Reading a binder interface on a polyketide cyclase/dehydrase family protein

The surface in question is one exposed strand at the start of the target, together with the hydrophobic, partly aromatic patch beside it. The target is a polyketide cyclase / dehydrase and lipid transport family protein from the Bacillus cereus group, possibly one domain of it. The binder is an 86-residue minibinder.

Target sequence: MSFALEIVIQAPIDVVFDYVDNDEKIKEWSTLIVDNYYSSNVDIENPRVGDKYVSVQKIGKKTYEFEVKLLEHDAPFIVSVGGETNQGYSITTYMLEEHEEGTYSTYTYRRF
Starting binder sequence: MPPFTIDIEMTARIDGGGDVDVSLKATLTLNDPDAAAEARREVRRQVEALYRENGVRSELLPQIAIDQLAAAVVIQAAVLEEKRRQ

Co-folded model of the target and the binder:
Amino acid sequence: MSFALEIVIQAPIDVVFDYVDNDEKIKEWSTLIVDNYYSSNVDIENPRVGDKYVSVQKIGKKTYEFEVKLLEHDAPFIVSVGGETNQGYSITTYMLEEHEEGTYSTYTYRRF
Amino acid sequence: MPPFTIDIEMTARIDGGGDVDVSLKATLTLNDPDAAAEARREVRRQVEALYRENGVRSELLPQIAIDQLAAAVVIQAAVLEEKRRQ
């Protein structure tokens, strides 16, 4: 199963990326991500592929804790995370491109 | 900051139970935090109605769509606030 959202955001690409990659910014808009607890060897300011964390997510009225791993990170163009959920393995990806009117953003959710 | 409008168009695609393409369109006027909060509530109502009309019975997918529209509103408001300070 896959789900994709496409939107043009009237903002510079670096700003958009910060709002989808930075936990403090994500908390300004997300009802899904409650908090993230990173492994002790993770440098939050310098993300690296393979970084692991526990993501606390509220889906509807239920709260879940999922172990996730950073799969792709190339600021400001892409960030992708994957992990086992209660419904199987899932991958979430943001892909950003510069656009005449701002930033073209594609969000993809895939469940295996 | 002077009022301005934001046109937000988001295209959603859902596979796995049938292909469903949903286009969401909102025009928002940003001039204070209360107006932005009301626009967010209105967008939520529209997204939930669209998903219901298309037979989508998932709490996750509509929640994600609402969050992405909320992100767009928050990001664009932040850019406008920064411009006002210059």

Everything here, structures and binding outcomes alike, is computed from modeled complexes; nothing is measured.

In the starting model, the binder's strand 1 lies along the target's first strand. Binder Thr11, Arg13 and Asp15 pair backbone to backbone with target Glu6, Ala4 and Ser2. The binder's helix 2 crosses the neighboring patch: Leu60, Leu61, Ile64 and Ile75 meet hydrophobic and aromatic target residues, while Gln63, Asp67 and Gln68 supply hydrogen bonds. Each variant below is compared with the template, meaning the best design so far.

1. Q: Q63P alters helix 2, where the Gln63 side chain hydrogen-bonds to target Thr31 and to the backbone of Thr31, Lys58 and Gly60. Where does the Q63P variant land relative to the template?
A: Below it, by prediction. Pro63 keeps no steady target contact, and Leu60 also loses Ile59 and Tyr109. A likely reason is that proline's side chain cannot hydrogen-bond. The template stays.

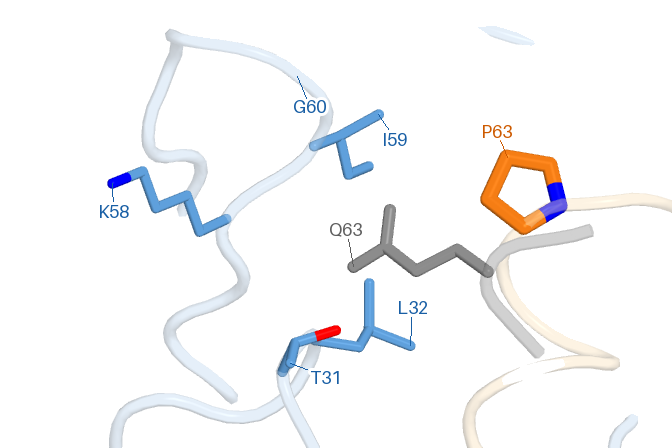
Close-up of Q63P, with the old side chain gray, the new one orange and target Thr31, Leu32, Lys58, Ile59 and Gly60 blue. Dashes in these pictures mark polar contacts in a single prediction; the description keeps to bonds found in a majority of the models.

2. Q: L24Q alters strand 2, where Leu24 has no steady target contact. How does the L24Q variant stack up against the template on binding?
A: Roughly level, the model suggests. Gln24 has no steady contact either, which fits a change made away from the interface. The template stays.

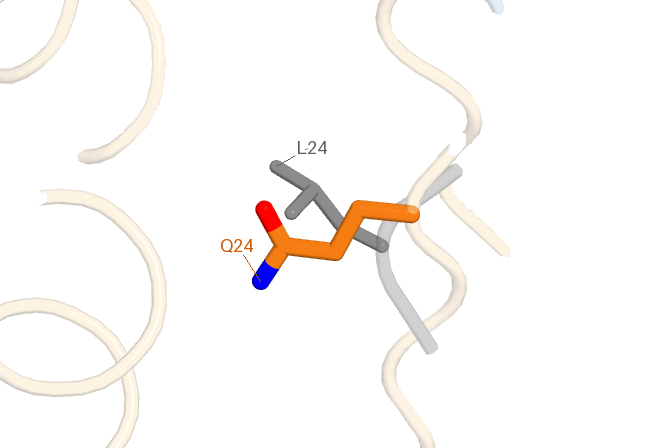
Close-up of L24Q, the old binder laid onto the new pose; no target residue is close enough to be drawn.

3. Q: L60I alters helix 2, where Leu60 packs against target Ile59 and Tyr109. Relative to the template, would L60I be expected to raise or lower binding to the target?
A: Neither; predicted binding is about unchanged. Ile60 keeps both contacts and adds Leu32, probably because the two side chains are similar in size and equally greasy. The template stays.

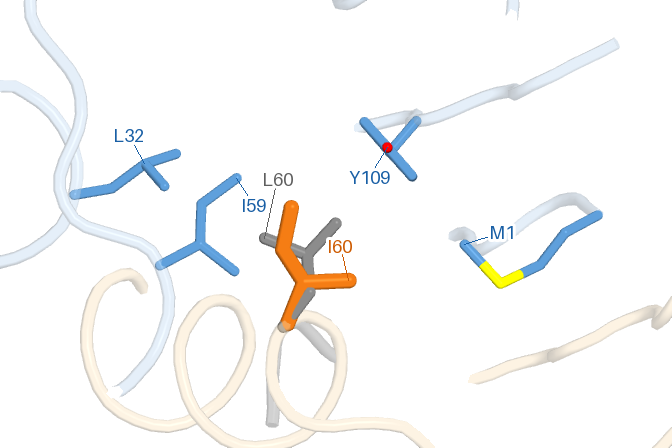
Close-up of L60I, with target Met1, Leu32, Ile59 and Tyr109.

4. Q: V74A alters helix 2, where Val74 packs against target Tyr19. Does the V74A variant hold on to the target more tightly?
A: Seemingly not; its predicted grip stays similar. Ala74 only grazes Tyr19 and Trp29, so this spot appears to tolerate a smaller side chain. The template stays.

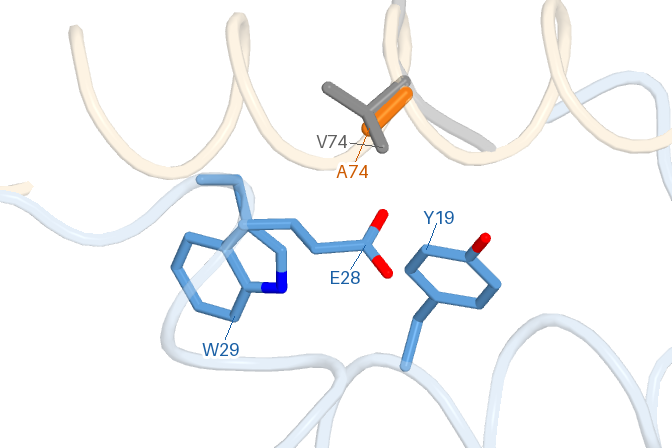
Close-up of V74A, with target Tyr19, Glu28 and Trp29.

5. Q: I14V alters strand 1, where Ile14 packs against target Phe3. True or false: I14V would boost the binder's affinity for the target.
A: False; predicted affinity stays level. Val14 still covers Phe3, and losing one carbon from a hydrophobic side chain seems to matter little. The template stays.

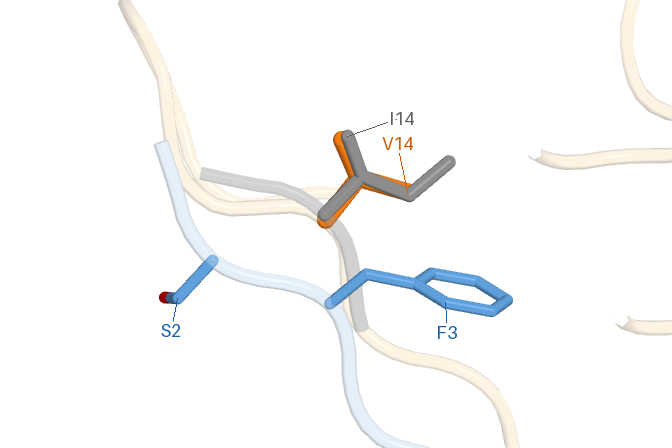
Close-up of I14V, with target Ser2 and Phe3.

6. Q: M10Q/L24Q alters both strands. Met10 on strand 1 packs against target Leu5 and Ile7; Leu24 on strand 2 has no steady contact. Where does the M10Q/L24Q variant land relative to the template?
A: Above it, by prediction. Gln10 keeps Leu5 but loses Ile7, and Gln24 still touches nothing steadily. L24Q alone is level, so the gain appears only once M10Q joins it; M10Q alone is untested. The contacts do not explain the improvement. Both changes enter the template.

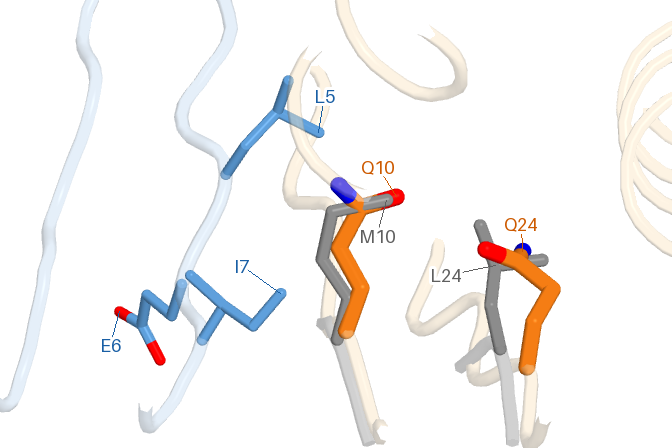
Close-up of M10Q/L24Q, with target Leu5, Glu6 and Ile7.

7. Q: A12V/S58L alters strand 1 and a loop. Ala12 lightly touches target Ala4 and Leu5; Ser58 packs against Met1. How does the A12V/S58L variant stack up against the template on binding?
A: Behind it, the model suggests. Val12 now packs against Leu5, but Leu58 has no steady contact. The lost Met1 contact may outweigh the gain, though the two changes are not separated. The template stays.

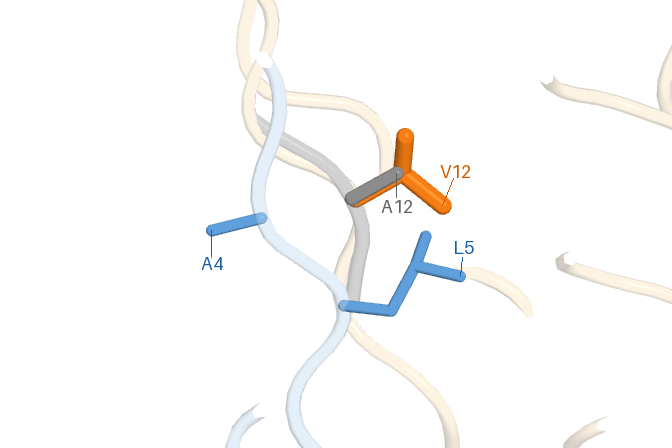
Close-up of A12V, with target Ala4 and Leu5.

8. Q: L61W alters helix 2, where Leu61 packs against target Phe3 and Leu5. Relative to the template, would L61W be expected to raise or lower binding to the target?
A: Lower it, most likely. Trp61 keeps Phe3 but loses Leu5; the much larger ring system probably fits less well here. The template stays.

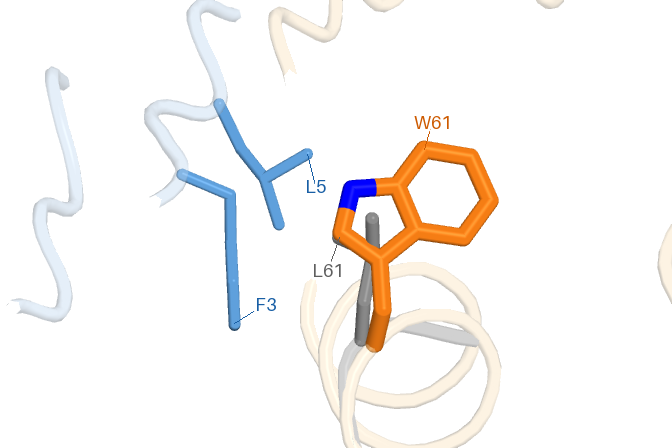
Close-up of L61W, with target Phe3 and Leu5.

9. Q: E59S/I75F alters helix 2 twice. Glu59 just grazes target Ile59 and Gly60; Ile75 packs against Ile9, Val16 and Tyr19. Does the E59S/I75F variant hold on to the target more tightly?
A: Seemingly not; its predicted grip loosens greatly. Ser59 loses its light contact, while Phe75 keeps its old neighbors and adds Ile7, Val20 and Trp29. More contact does not mean better binding here; crowding by the bulkier ring is possible, but the changes are not separated. The template stays.

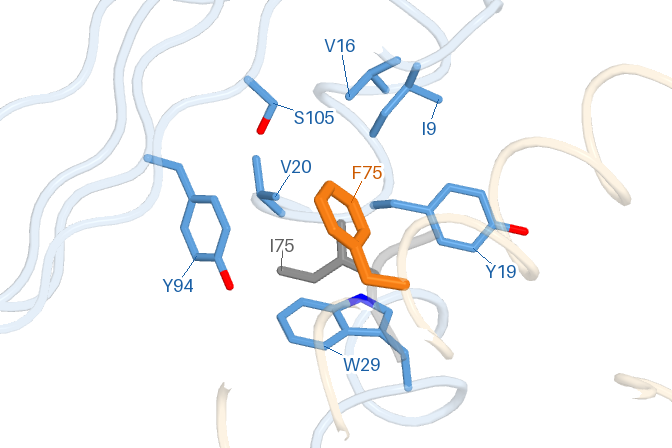
Close-up of I75F, the old binder laid onto the new pose, with target Ile9, Val16, Tyr19, Val20, Trp29, Tyr94 and Ser105.

10. Q: I64L alters helix 2, where Ile64 packs against target Phe3, Leu5, Leu32 and Tyr107. True or false: I64L would boost the binder's affinity for the target.
A: True, predicted affinity goes up. Leu64 keeps Phe3 and Tyr107, gives up Leu5 and Leu32, and gains Tyr109. The differently branched side chain may suit the tyrosines better. I64L enters the template.

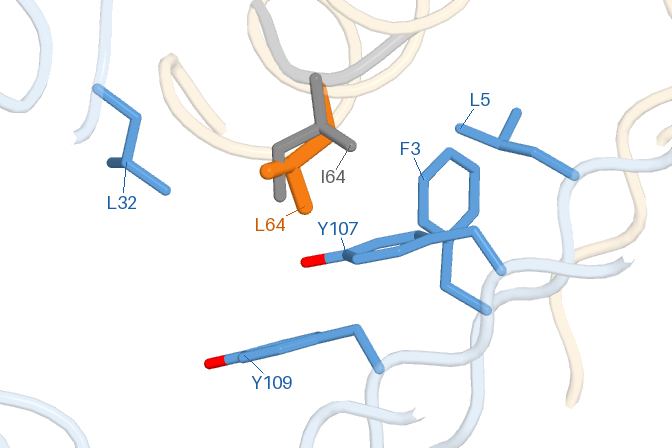
Close-up of I64L, with target Phe3, Leu5, Leu32, Tyr107 and Tyr109.

11. Q: Q63G alters helix 2, where the Gln63 side chain hydrogen-bonds to target Thr31 and to the backbone of Lys58 and Gly60. Where does the Q63G variant land relative to the template?
A: Below it, by prediction. Gly63 has no steady target contact. With no side chain to replace those hydrogen bonds, the result agrees with Q63P. The template stays.

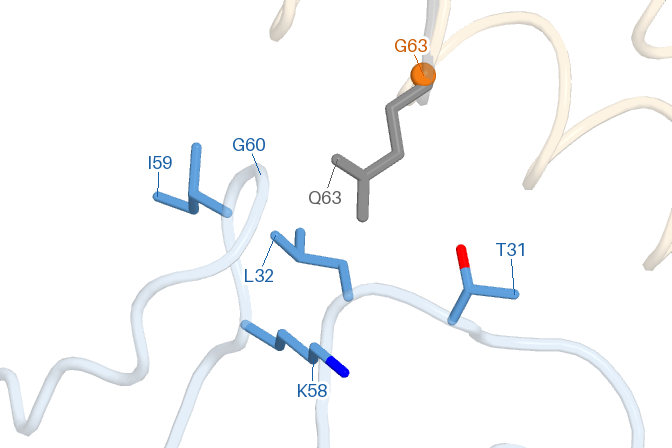
Close-up of Q63G, with target Thr31, Leu32, Lys58, Ile59 and Gly60.

12. Q: A72G alters helix 2, where Ala72 packs against target Ile9. How does the A72G variant stack up against the template on binding?
A: Behind it, the model suggests. Gly72 scarcely reaches Ile9, so the missing methyl group probably costs hydrophobic contact. The template stays.

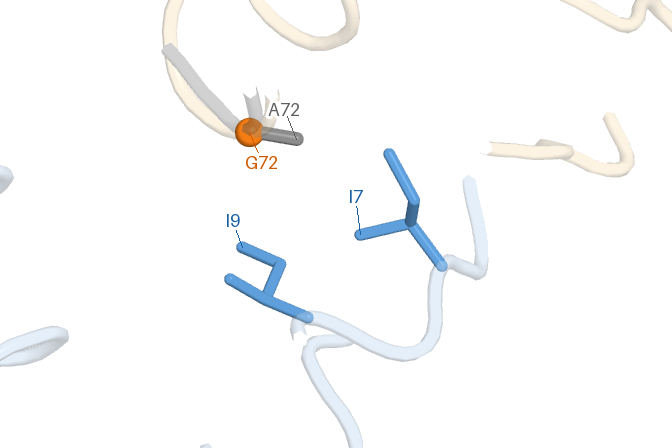
Close-up of A72G, with target Ile7 and Ile9.

13. Q: A70N alters helix 2, where Ala70 only skims target Trp29. Relative to the template, would A70N be expected to raise or lower binding to the target?
A: Raise it, most likely, and by a wide margin. Asn70 itself still only skims Trp29, but the modeled pose shifts. Strand 1 loses contacts, including the Thr11 pairing with Glu6, while strand 2 moves in: Val20 pairs with Ser2 through the backbone, and the Asp19 and Asp21 side chains hydrogen-bond to the backbone of Met1 and Ser2. Why Asn70 favors this pose is not clear from its contacts. A70N enters the template.

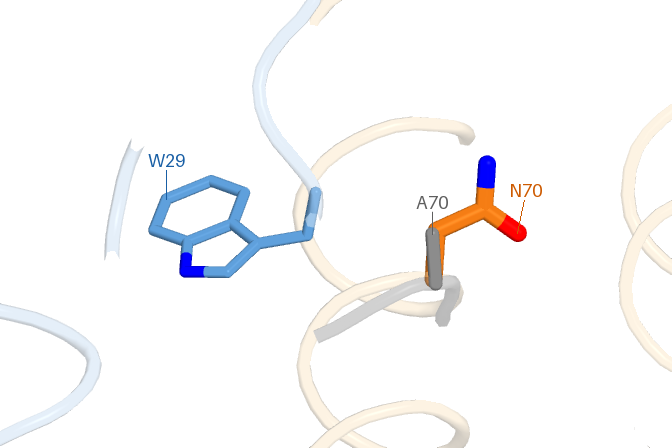
Close-up of A70N, with target Trp29.

14. Q: Q68F/V74R alters helix 2 twice. Gln68 packs against target Trp29, Tyr94 and Tyr107 and hydrogen-bonds to Tyr94; Val74 packs against Tyr19 and Trp29. Does the Q68F/V74R variant hold on to the target more tightly?
A: Seemingly not; its predicted grip loosens. Phe68 packs widely, but cannot replace the side-chain hydrogen bond. Arg74 gains a salt bridge with Glu28. The pose also shifts, losing the contacts of Asp19, Val20 and Asp21, so neither change can be blamed alone. The template stays.

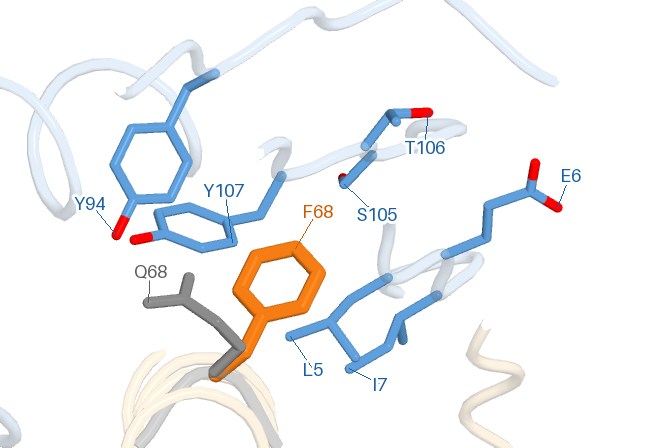
Close-up of Q68F, with target Leu5, Glu6, Ile7, Tyr94, Ser105, Thr106 and Tyr107.

15. Q: D19S/D67Q alters strand 2 and helix 2. The Asp19 side chain hydrogen-bonds to the backbone of target Met1; Asp67 packs against Trp29, Ser30 and Thr31, with hydrogen bonds to Ser30, Thr31 and the backbone of Thr31 and Leu32. True or false: D19S/D67Q would boost the binder's affinity for the target.
A: False; predicted affinity stays level. Ser19 keeps its hydrogen bond, and Gln67 keeps the one to Ser30 while losing the others. Both replacements are still polar, which may be enough. The template stays.

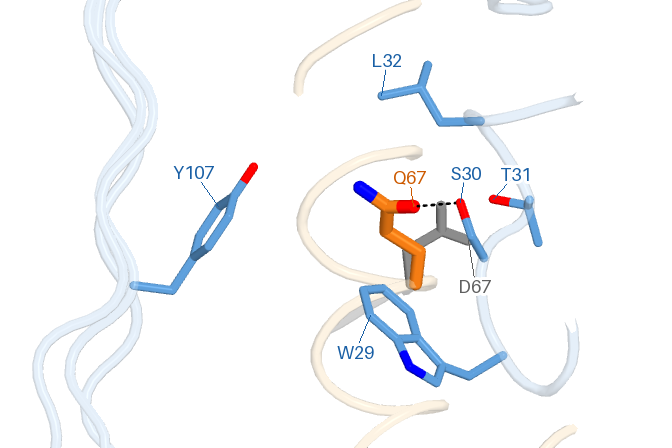
Close-up of D67Q, with target Trp29, Ser30, Thr31, Leu32 and Tyr107.

16. Q: L64A/Q68Y alters helix 2 twice. Leu64 packs against target Tyr109; Gln68 packs against Trp29, Tyr94 and Tyr107 and hydrogen-bonds to Tyr94. Where does the L64A/Q68Y variant land relative to the template?
A: On par, by prediction. Ala64 trades Tyr109 for Tyr107, while Tyr68 adds Val20 and Ser105 and hydrogen-bonds to Ser105 instead of Tyr94. The larger aromatic ring may make up for the smaller residue 64, but the pair is not separated. The template stays.

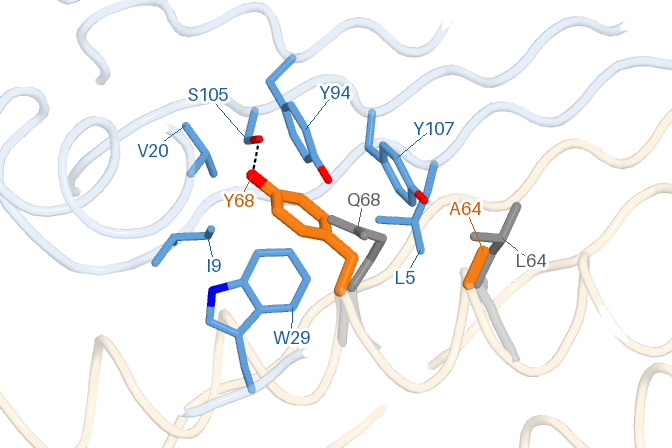
Close-up of Q68Y/L64A, with target Leu5, Ile9, Val20, Trp29, Tyr94, Ser105 and Tyr107.

The overall best is therefore the starting design plus M10Q, L24Q, I64L and A70N, predicted to bind far better than the start. Its strand 2 now lines the target's first strand, with Val20, Val22, Gln24 and Ala26 pairing through their backbones.

Final binder sequence: MPPFTIDIEQTARIDGGGDVDVSQKATLTLNDPDAAAEARREVRRQVEALYRENGVRSELLPQLAIDQLNAAVVIQAAVLEEKRRQ

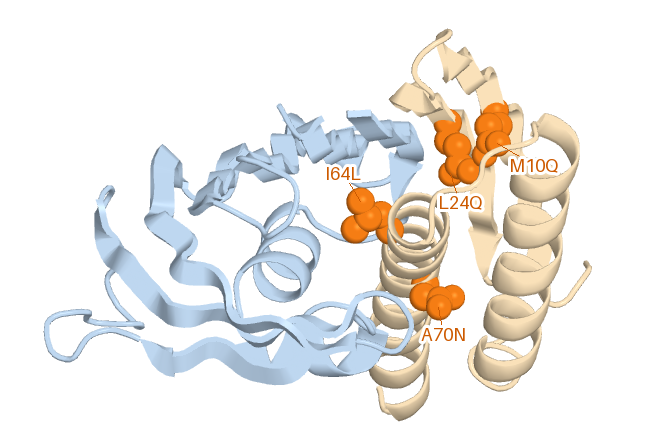
The whole final complex, target pale blue and binder pale orange, with the side chains that differ from the start as orange spheres.

What this target wants from a binder

The predictions favor a strand paired with target Ser2 to Glu6, backed by a helix that is greasy where it meets hydrophobic residues and polar where it meets the loops. Position 63 carries the clearest lesson: keep a side chain that can hydrogen-bond around Thr31, Lys58 and Gly60, since both proline and glycine fall behind.

On the helix's hydrophobic face, fit seems to count for more than bulk. Leucine is preferred to tryptophan at 61, and alanine to glycine at 72. Position 60 accepts leucine or isoleucine, and 74 accepts valine or alanine. At 64 leucine beats isoleucine, yet alanine holds level alongside Q68Y. Isoleucine at 75 is the safer choice, though the phenylalanine result is clouded by E59S.

Polar residues suit 19 and 67, where serine and glutamine, tested together, hold level. At 68, a side chain that can both pack against aromatics and hydrogen-bond looks sensible; phenylalanine does worse, but only alongside V74R. Asparagine at 70 is strongly favored for reasons the contacts leave open, and so, more modestly, is the glutamine pair at 10 and 24.

Avoid removing the hydrogen bonds at 63, trimming 72, or adding bulk merely to gain contacts.